Mutating a nanobody against a bacterial integron gene cassette protein

A phenylalanine on a strand of this bacterial integron gene cassette protein lay against both the framework and CDR2 of the starting nanobody. A second phenylalanine sat two residues along, with tryptophans and acidic side chains nearby. All structures and outcomes here were computed, so they are predictions of binding with no measurement behind them.

Target: MGMDEPRETIPEEPQGDNPEESSWQFDFSFSESVSWDDLNFKITFVEPVSDELKAEIESVVTKWATNGVDNGYGGKMHSWEIDEKAWKKKNTTFSFWADMGSSNDEKALEVIFQELDKTGKVKGVRLS

Starting nanobody: EVQLVESGGGLVQAGGSLRLSCVASGITLSSPLLAWYRQPPGNERDWVATILSVHTSYADSVKGRFTVSRDNAKNTLYLQMNSLEPEDTATYYCWDAKNNIWGQGTLVTVSS

In silico complex, binder last:
Amino acid sequence: MGMDEPRETIPEEPQGDNPEESSWQFDFSFSESVSWDDLNFKITFVEPVSDELKAEIESVVTKWATNGVDNGYGGKMHSWEIDEKAWKKKNTTFSFWADMGSSNDEKALEVIFQELDKTGKVKGVRLS
Amino acid sequence: EVQLVESGGGLVQAGGSLRLSCVASGITLSSPLLAWYRQPPGNERDWVATILSVHTSYADSVKGRFTVSRDNAKNTLYLQMNSLEPEDTATYYCWDAKNNIWGQGTLVTVSS
Repeated sequence: MGMDEPRETIPEEPQGDNPEESSWQFDFSFSESVSWDDLNFKITFVEPVSDELKAEIESVVTKWATNGVDNGYGGKMHSWEIDEKAWKKKNTTFSFWADMGSSNDEKALEVIFQELDKTGKVKGVRLS
Repeated sequence: EVQLVESGGGLVQAGGSLRLSCVASGITLSSPLLAWYRQPPGNERDWVATILSVHTSYADSVKGRFTVSRDNAKNTLYLQMNSLEPEDTATYYCWDAKNNIWGQGTLVTVSS
């Protein structure tokens, strides 16, 4: 048994010439002005969301933020709030903010982005 | 002092490729929240790509042509640009969102 499969003969080009490395199905970006102690999340959906999905999204955010305050993500978040007018544009956008405190921002964001991706309905997330 | 320095820009023919580099000093680029922006001549700065840990996101106009990556050992963020078009002509900036630090930019000119 040897190494009989020469890798140099396999084309190195990605399939379809689309070599994205993102594991999430939504786009994410930052505005040019970000405040980590007043971090605003704007979640955009592929279509208007049902009442069931609205409840799921609010539960995802609440559980994530409560865990961040109580247990932390490499450090604790300080506070958070779902905006009173969180759902806008015929239920196609949802907004909230968090004071990330001493949390590890990468770990915290990976947790909530993974949960948002599981819904299959998120088009994008913009942080500001 | 914290600095980001972009390099690798230049003149390239349409259809060509360039790789941009962004080298950091005074901070570690293994920190997770980095982005590339570009400013076409006479226009506002546009988002190009974001990297969060191992996850990447791209503007629609560059998907399939540009790839962001980093080399933690060299404290360097890269932007591989393939199949360049004249509309990609811009000054390209590296941005550290965590620290709100911008580089000075590197000019890319794509000729037809």

Numbering runs sequentially along each chain, with no antibody scheme. The target's phenylalanines were F28 and F30, flanked by W24 and W36 in loops and by a helix bearing D105, E106 and E110. Each candidate was made from the best design so far, the parent, and compared with it.

A97L, in the nanobody's CDR3, came out ahead in the prediction. Alanine had touched the target's F30 and made a backbone hydrogen bond to its W36. Leucine kept only the F30 contact, and the nanobody's S53 lost its bond to the target's E106. The contacts alone do not explain the gain, though leucine may cover the phenyl ring better than a methyl group can. This candidate became the parent.

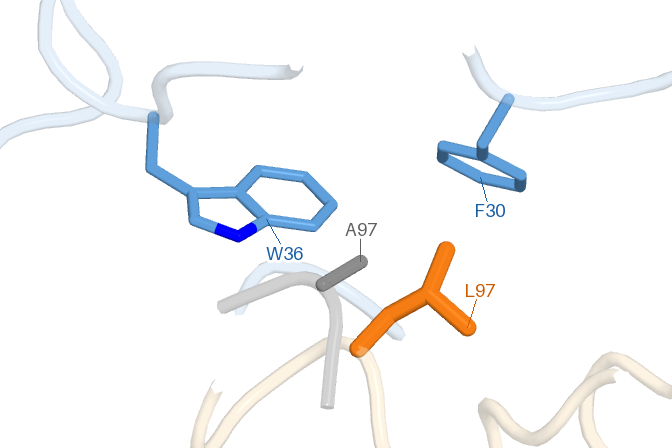
A97L beside the target's F30 and W36, with the old side chain gray, the new one orange and target residues blue. Dashes in these pictures mark polar contacts in a single prediction; the discussion ignores those that don't recur across predictions.

T50P+L97F, in CDR2 and CDR3, left predicted affinity about level. Proline met the target's F28 and F30 as threonine had, while phenylalanine kept the F30 contact and reached the target's W36, regaining the backbone bond. The pose shifted and the nanobody's L33 lost F30, so gains and losses may have cancelled. The parent stayed.

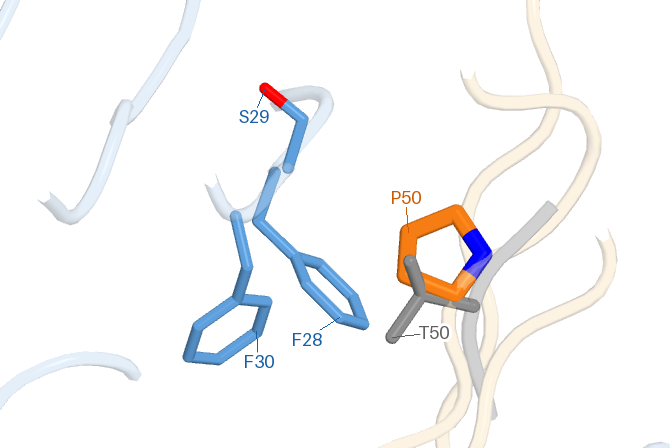
T50P with the target's F28, S29 and F30.

S53G, in CDR2, was predicted to be tolerated, without improving on the parent. Serine had hydrogen-bonded to the target's E110, which glycine only grazed. The nanobody's S31 gained a bond to the target's E106, perhaps compensating.

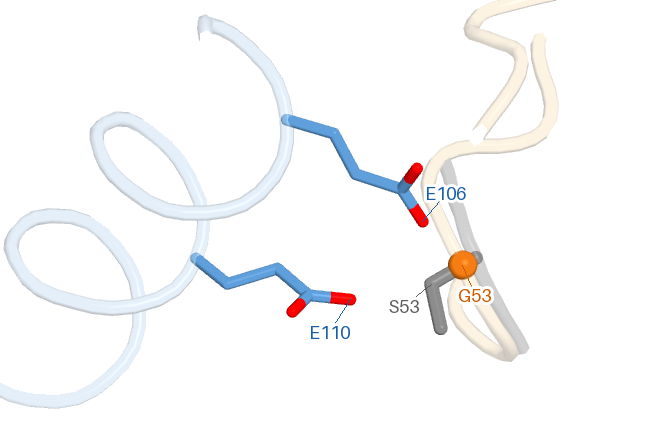
S53G near the target's E106 and E110.

S57L, further along CDR2, came out far behind in the prediction. Serine had rested against the target's D27 and F28 and hydrogen-bonded to the F28 backbone. Leucine, with no hydroxyl, lost that bond and lay against the target's S22, W24 and F28 in a shifted pose. The nanobody's L52 also came away from F28, suggesting that the extra bulk disturbed the fit along the strand.

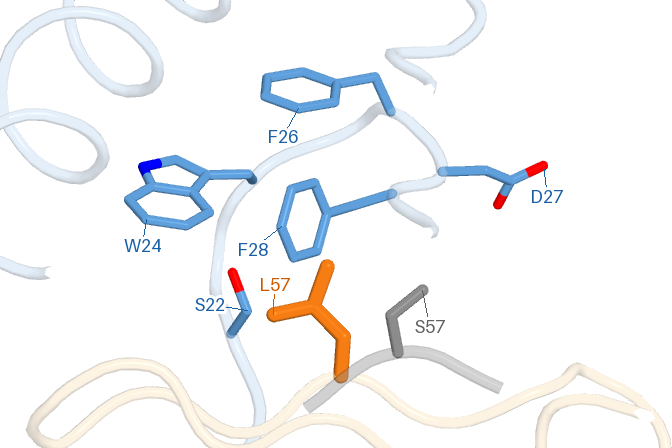
S57L among the target's S22, W24, D27 and F28.

S57T+L97K was much less likely to bind, by the model. No reliable arrangement emerged, so there were no new contacts to read. Threonine keeps a hydroxyl but adds a branch beside the target's strand, and lysine puts a charge where leucine met the target's F30. Either could have been responsible.

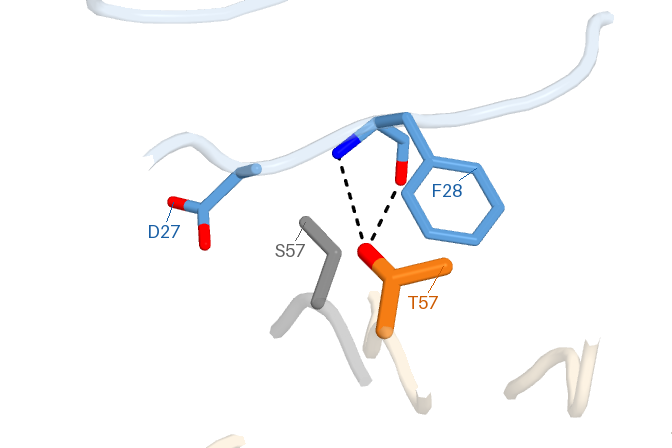
S57T by the target's D27 and F28.

With L52K+S57K, both in CDR2, predicted affinity was far lower, and the model could not place the nanobody with any certainty. L52 had spanned the target's W24, F28, E106, E110 and F113. Lysine might seem to suit those glutamates, but it may have brought charge into an aromatic patch. The accompanying loss of S57 prevents assigning blame.

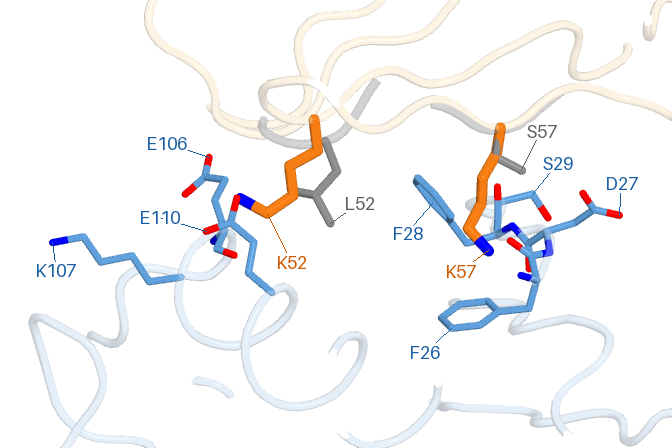
L52K+S57K laid onto the parent's pose, near the target's D27, F28, E106 and E110.

H55N+S57F, also in CDR2, was predicted to be severely damaging, and its placement was again uncertain. H55 had lain against the target's W24 and F28 and hydrogen-bonded to the backbone of its S22. Asparagine removes that ring, while phenylalanine replaces a small hydrogen-bonding residue with a bulky one. Their effects could not be separated.

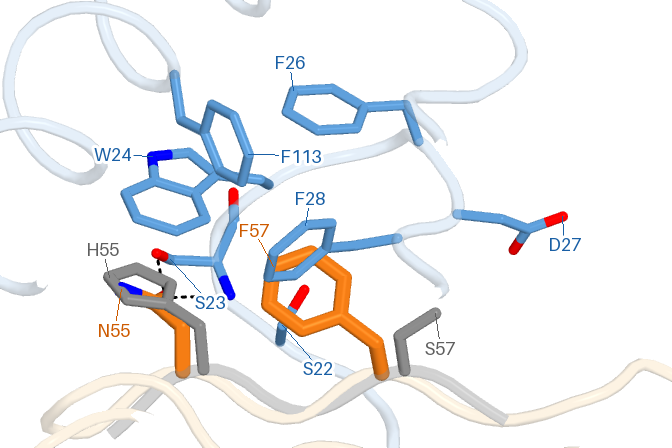
H55N+S57F with the target's S22, W24, D27 and F28.

L33I+S57R, in CDR1 and CDR2, fell far behind the parent in the prediction. Isoleucine kept leucine's contacts with the target's F30 and W36. Arginine formed a salt bridge with the target's D27, but the bond to the F28 backbone was gone. In the shifted pose, the nanobody's K63 lost its own bridge to D27 and its W47 left the strand, so the new ion pair seems to have been a poor trade.

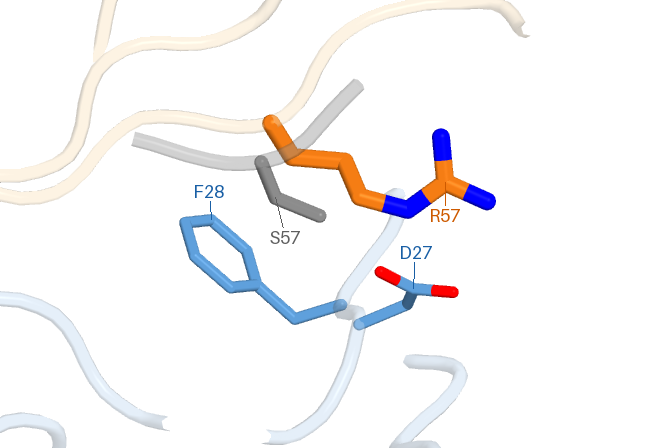
S57R beside the target's D27 and F28.

L97W was less likely to bind, by the model. Tryptophan reached the target's V34, W36 and D105 but gave up F30, leucine's partner. The nanobody's L33, R45 and W47 each lost contacts too. The indole was probably too large to sit where leucine had.

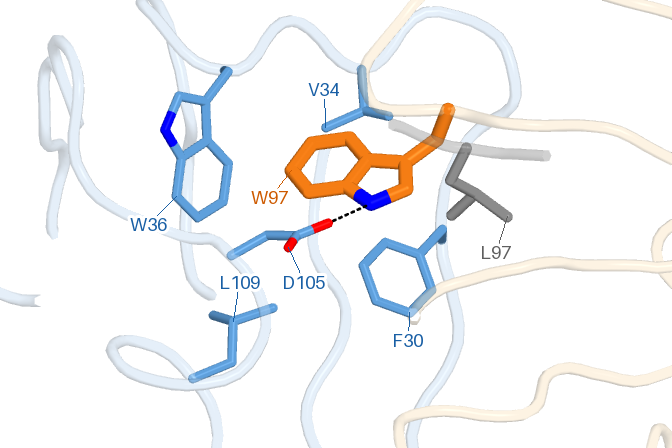
L97W among the target's F30, V34, W36 and D105.

For P32N+S57D, in CDR1 and CDR2, predicted affinity dropped sharply. Proline had leaned on the target's E106, which asparagine hardly reached. Aspartate preserved serine's contacts, including the bond to the target's F28 backbone, but placed a negative charge next to its D27. Repulsion is plausible, although this pair did not isolate it.

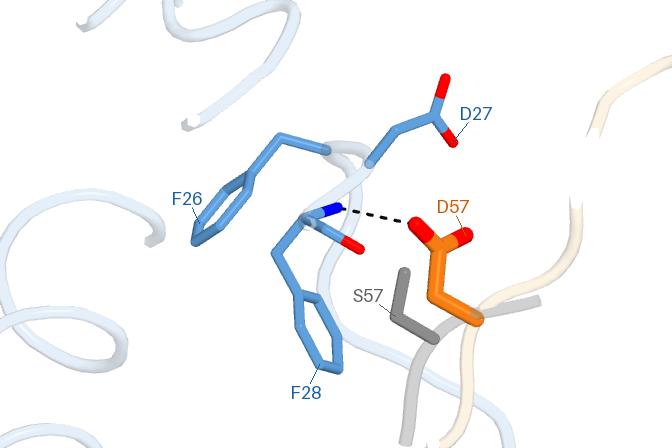
S57D with the target's F26, D27 and F28.

W95I, in CDR3, came out about even in the prediction, and the parent was kept. Tryptophan had covered the target's S31, E32 and V34, whereas isoleucine made no lasting contact and the pose moved. That loop contact apparently contributed little, or the rearrangement made up for it.

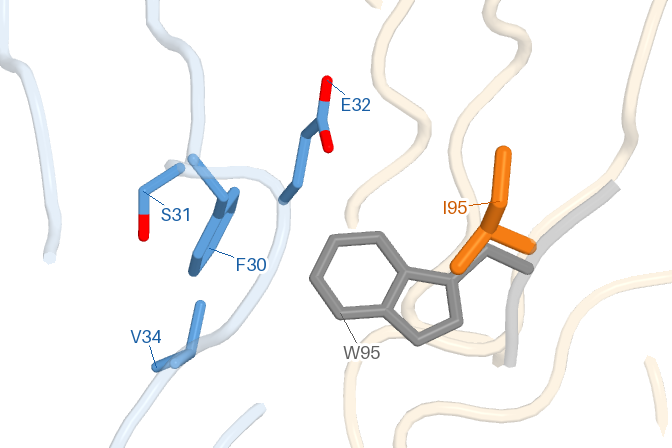
W95I near the target's S31, E32 and V34.

S57D alone was predicted to be very damaging, so the large drop did not require P32N. The bond to the target's F28 backbone again survived, with the carboxylate close to its D27. The pose shifted, and the nanobody's W47 lost F28. Keeping the hydrogen bond was evidently not enough, probably because of the added charge and size.

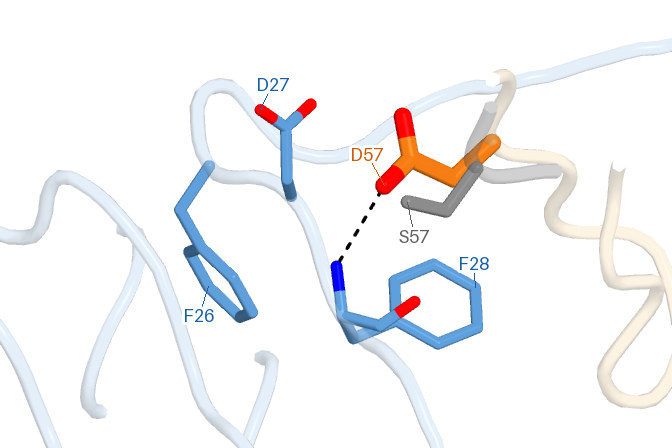
S57D on its own, beside the target's D27 and F28.

L52Y made the nanobody far less likely to bind, by the model, which found no dependable pose for it. Leucine had fitted between the target's W24, F28 and helix. A longer, rigid ring with a polar tip may not fit that space, though there were no new contacts to confirm this.

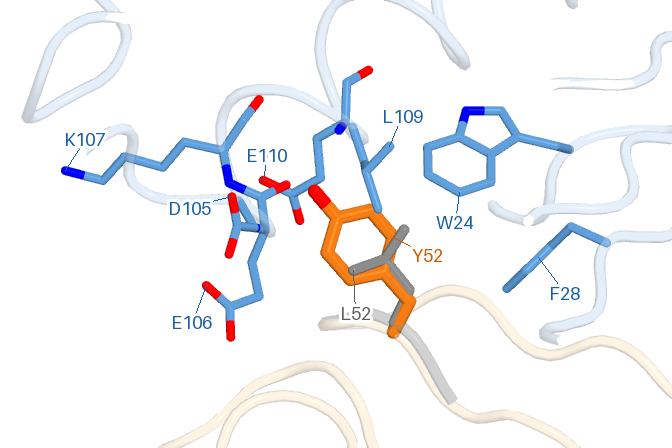
L52Y laid onto the parent's pose, among the target's W24, F28, E106 and E110.

L33I alone left predicted affinity essentially unchanged and was not carried forward. Isoleucine still met the target's F30 and W36 and also touched its E106. Either aliphatic shape seemed to suit these rings, which points to S57R as the main problem in L33I+S57R.

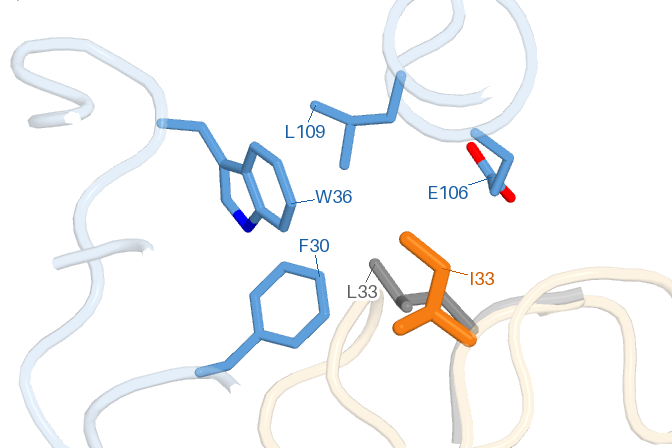
L33I with the target's F30, W36, E106 and L109.

S53H+H55M, both in CDR2, came out behind in the prediction. Histidine at 53 kept the hydrogen bond to the target's E110 and also lay against that residue. Methionine touched the target's S22, S23, W24 and F28 but lacked the old histidine's bond to the S22 backbone. That loss might explain the result, but neither mutation was tested alone.

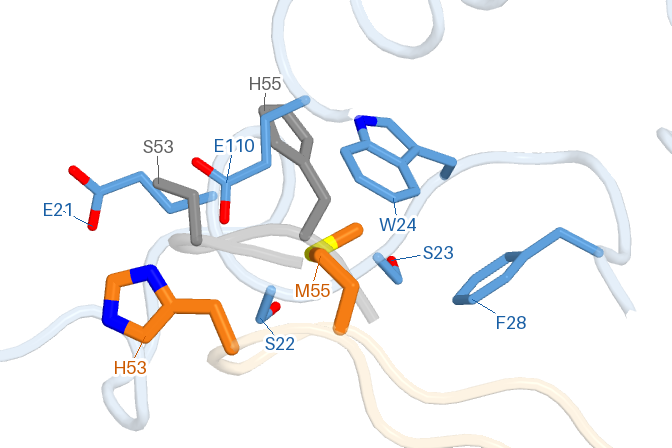
S53H+H55M near the target's S22, W24, F28 and E110.

V54A, in CDR2, was predicted to be neutral, so the parent stood. Valine had no consistent partner, and alanine only brushed the target's P19 and E21 in a shifted pose. This position appeared to lie at the rim of the interface.

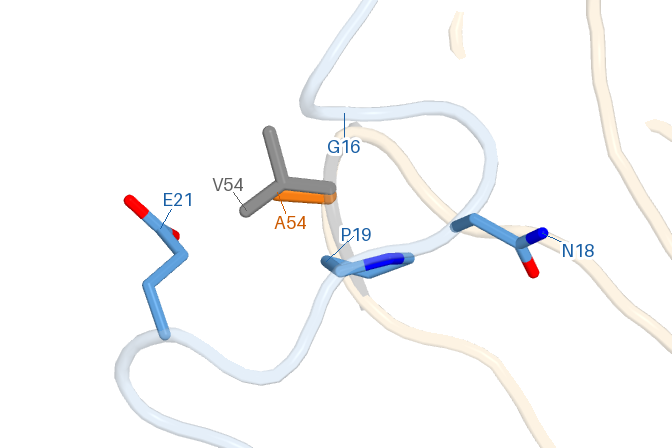
V54A near the target's P19 and E21.

With S53H+V54D, predicted affinity was higher. Histidine hydrogen-bonded to the target's E110, as serine had, and also rested against both E106 and E110. Aspartate's only notable neighbor was the like-charged E110, which would not explain a gain. The histidine's broader contact with the helix is a plausible reason, but the credit belongs to the pair. This candidate became the parent.

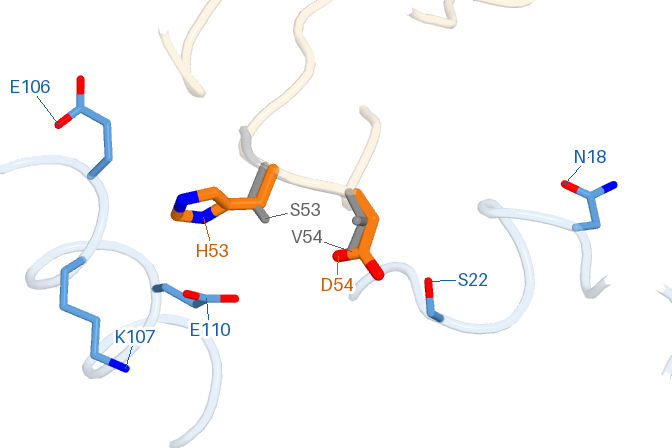
S53H+V54D with the target's E106, K107 and E110.

T56A, in CDR2, came out behind the new parent in the prediction. Threonine had hydrogen-bonded to the target's S23 through both its side chain and its backbone. Alanine lost those bonds and only skimmed the target's F28, suggesting that the hydroxyl helped hold the two loops together.

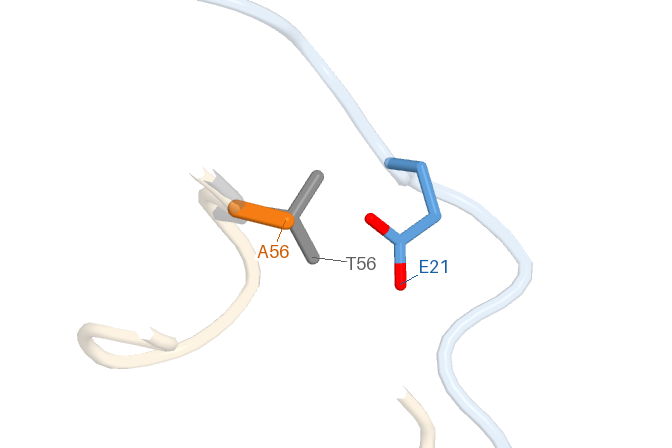
T56A with the parent laid onto the new pose, showing the target's E21.

The best design overall was A97L+S53H+V54D. It came out far ahead of the starting nanobody in the prediction, with a confidently modelled interface.

Final nanobody: EVQLVESGGGLVQAGGSLRLSCVASGITLSSPLLAWYRQPPGNERDWVATILHDHTSYADSVKGRFTVSRDNAKNTLYLQMNSLEPEDTATYYCWDLKNNIWGQGTLVTVSS

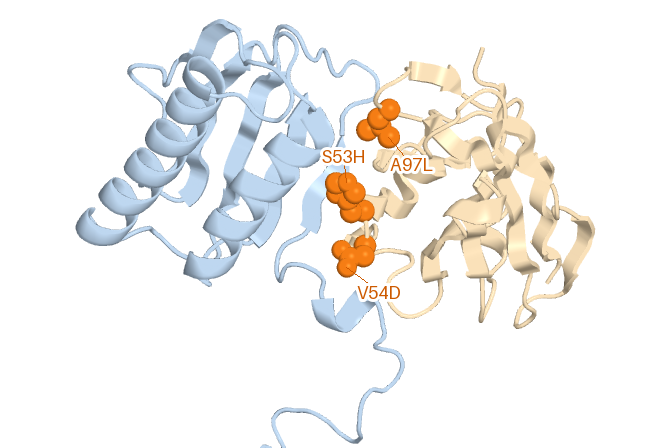
The final complex, with the target pale blue, the nanobody pale orange and the side chains that differ from the start as orange spheres.

For this target, the predictions favor medium-sized hydrophobic side chains against the aromatic residues: leucine at nanobody position 52 by the target's W24, F28 and F113, leucine at 97 on F30, and leucine or isoleucine at 33 by F30 and W36. They favor a small, neutral hydrogen-bonding residue at 57, where every candidate that replaced serine fell far behind. Threonine at 56 is worth keeping for the target's S23, and probably histidine at 55 for its S22 and W24. Histidine at 53, facing the acidic helix, was favored together with aspartate at 54, while position 95 looked forgiving.

The framework contacts were retained but never mutated: the nanobody's Y37 and W47 on the strand, R45 with the target's E32 and K63 with its D27. The predictions argue against tyrosine at 52, tryptophan at 97, and bulk or charge of either sign at 57, even where a salt bridge looks available.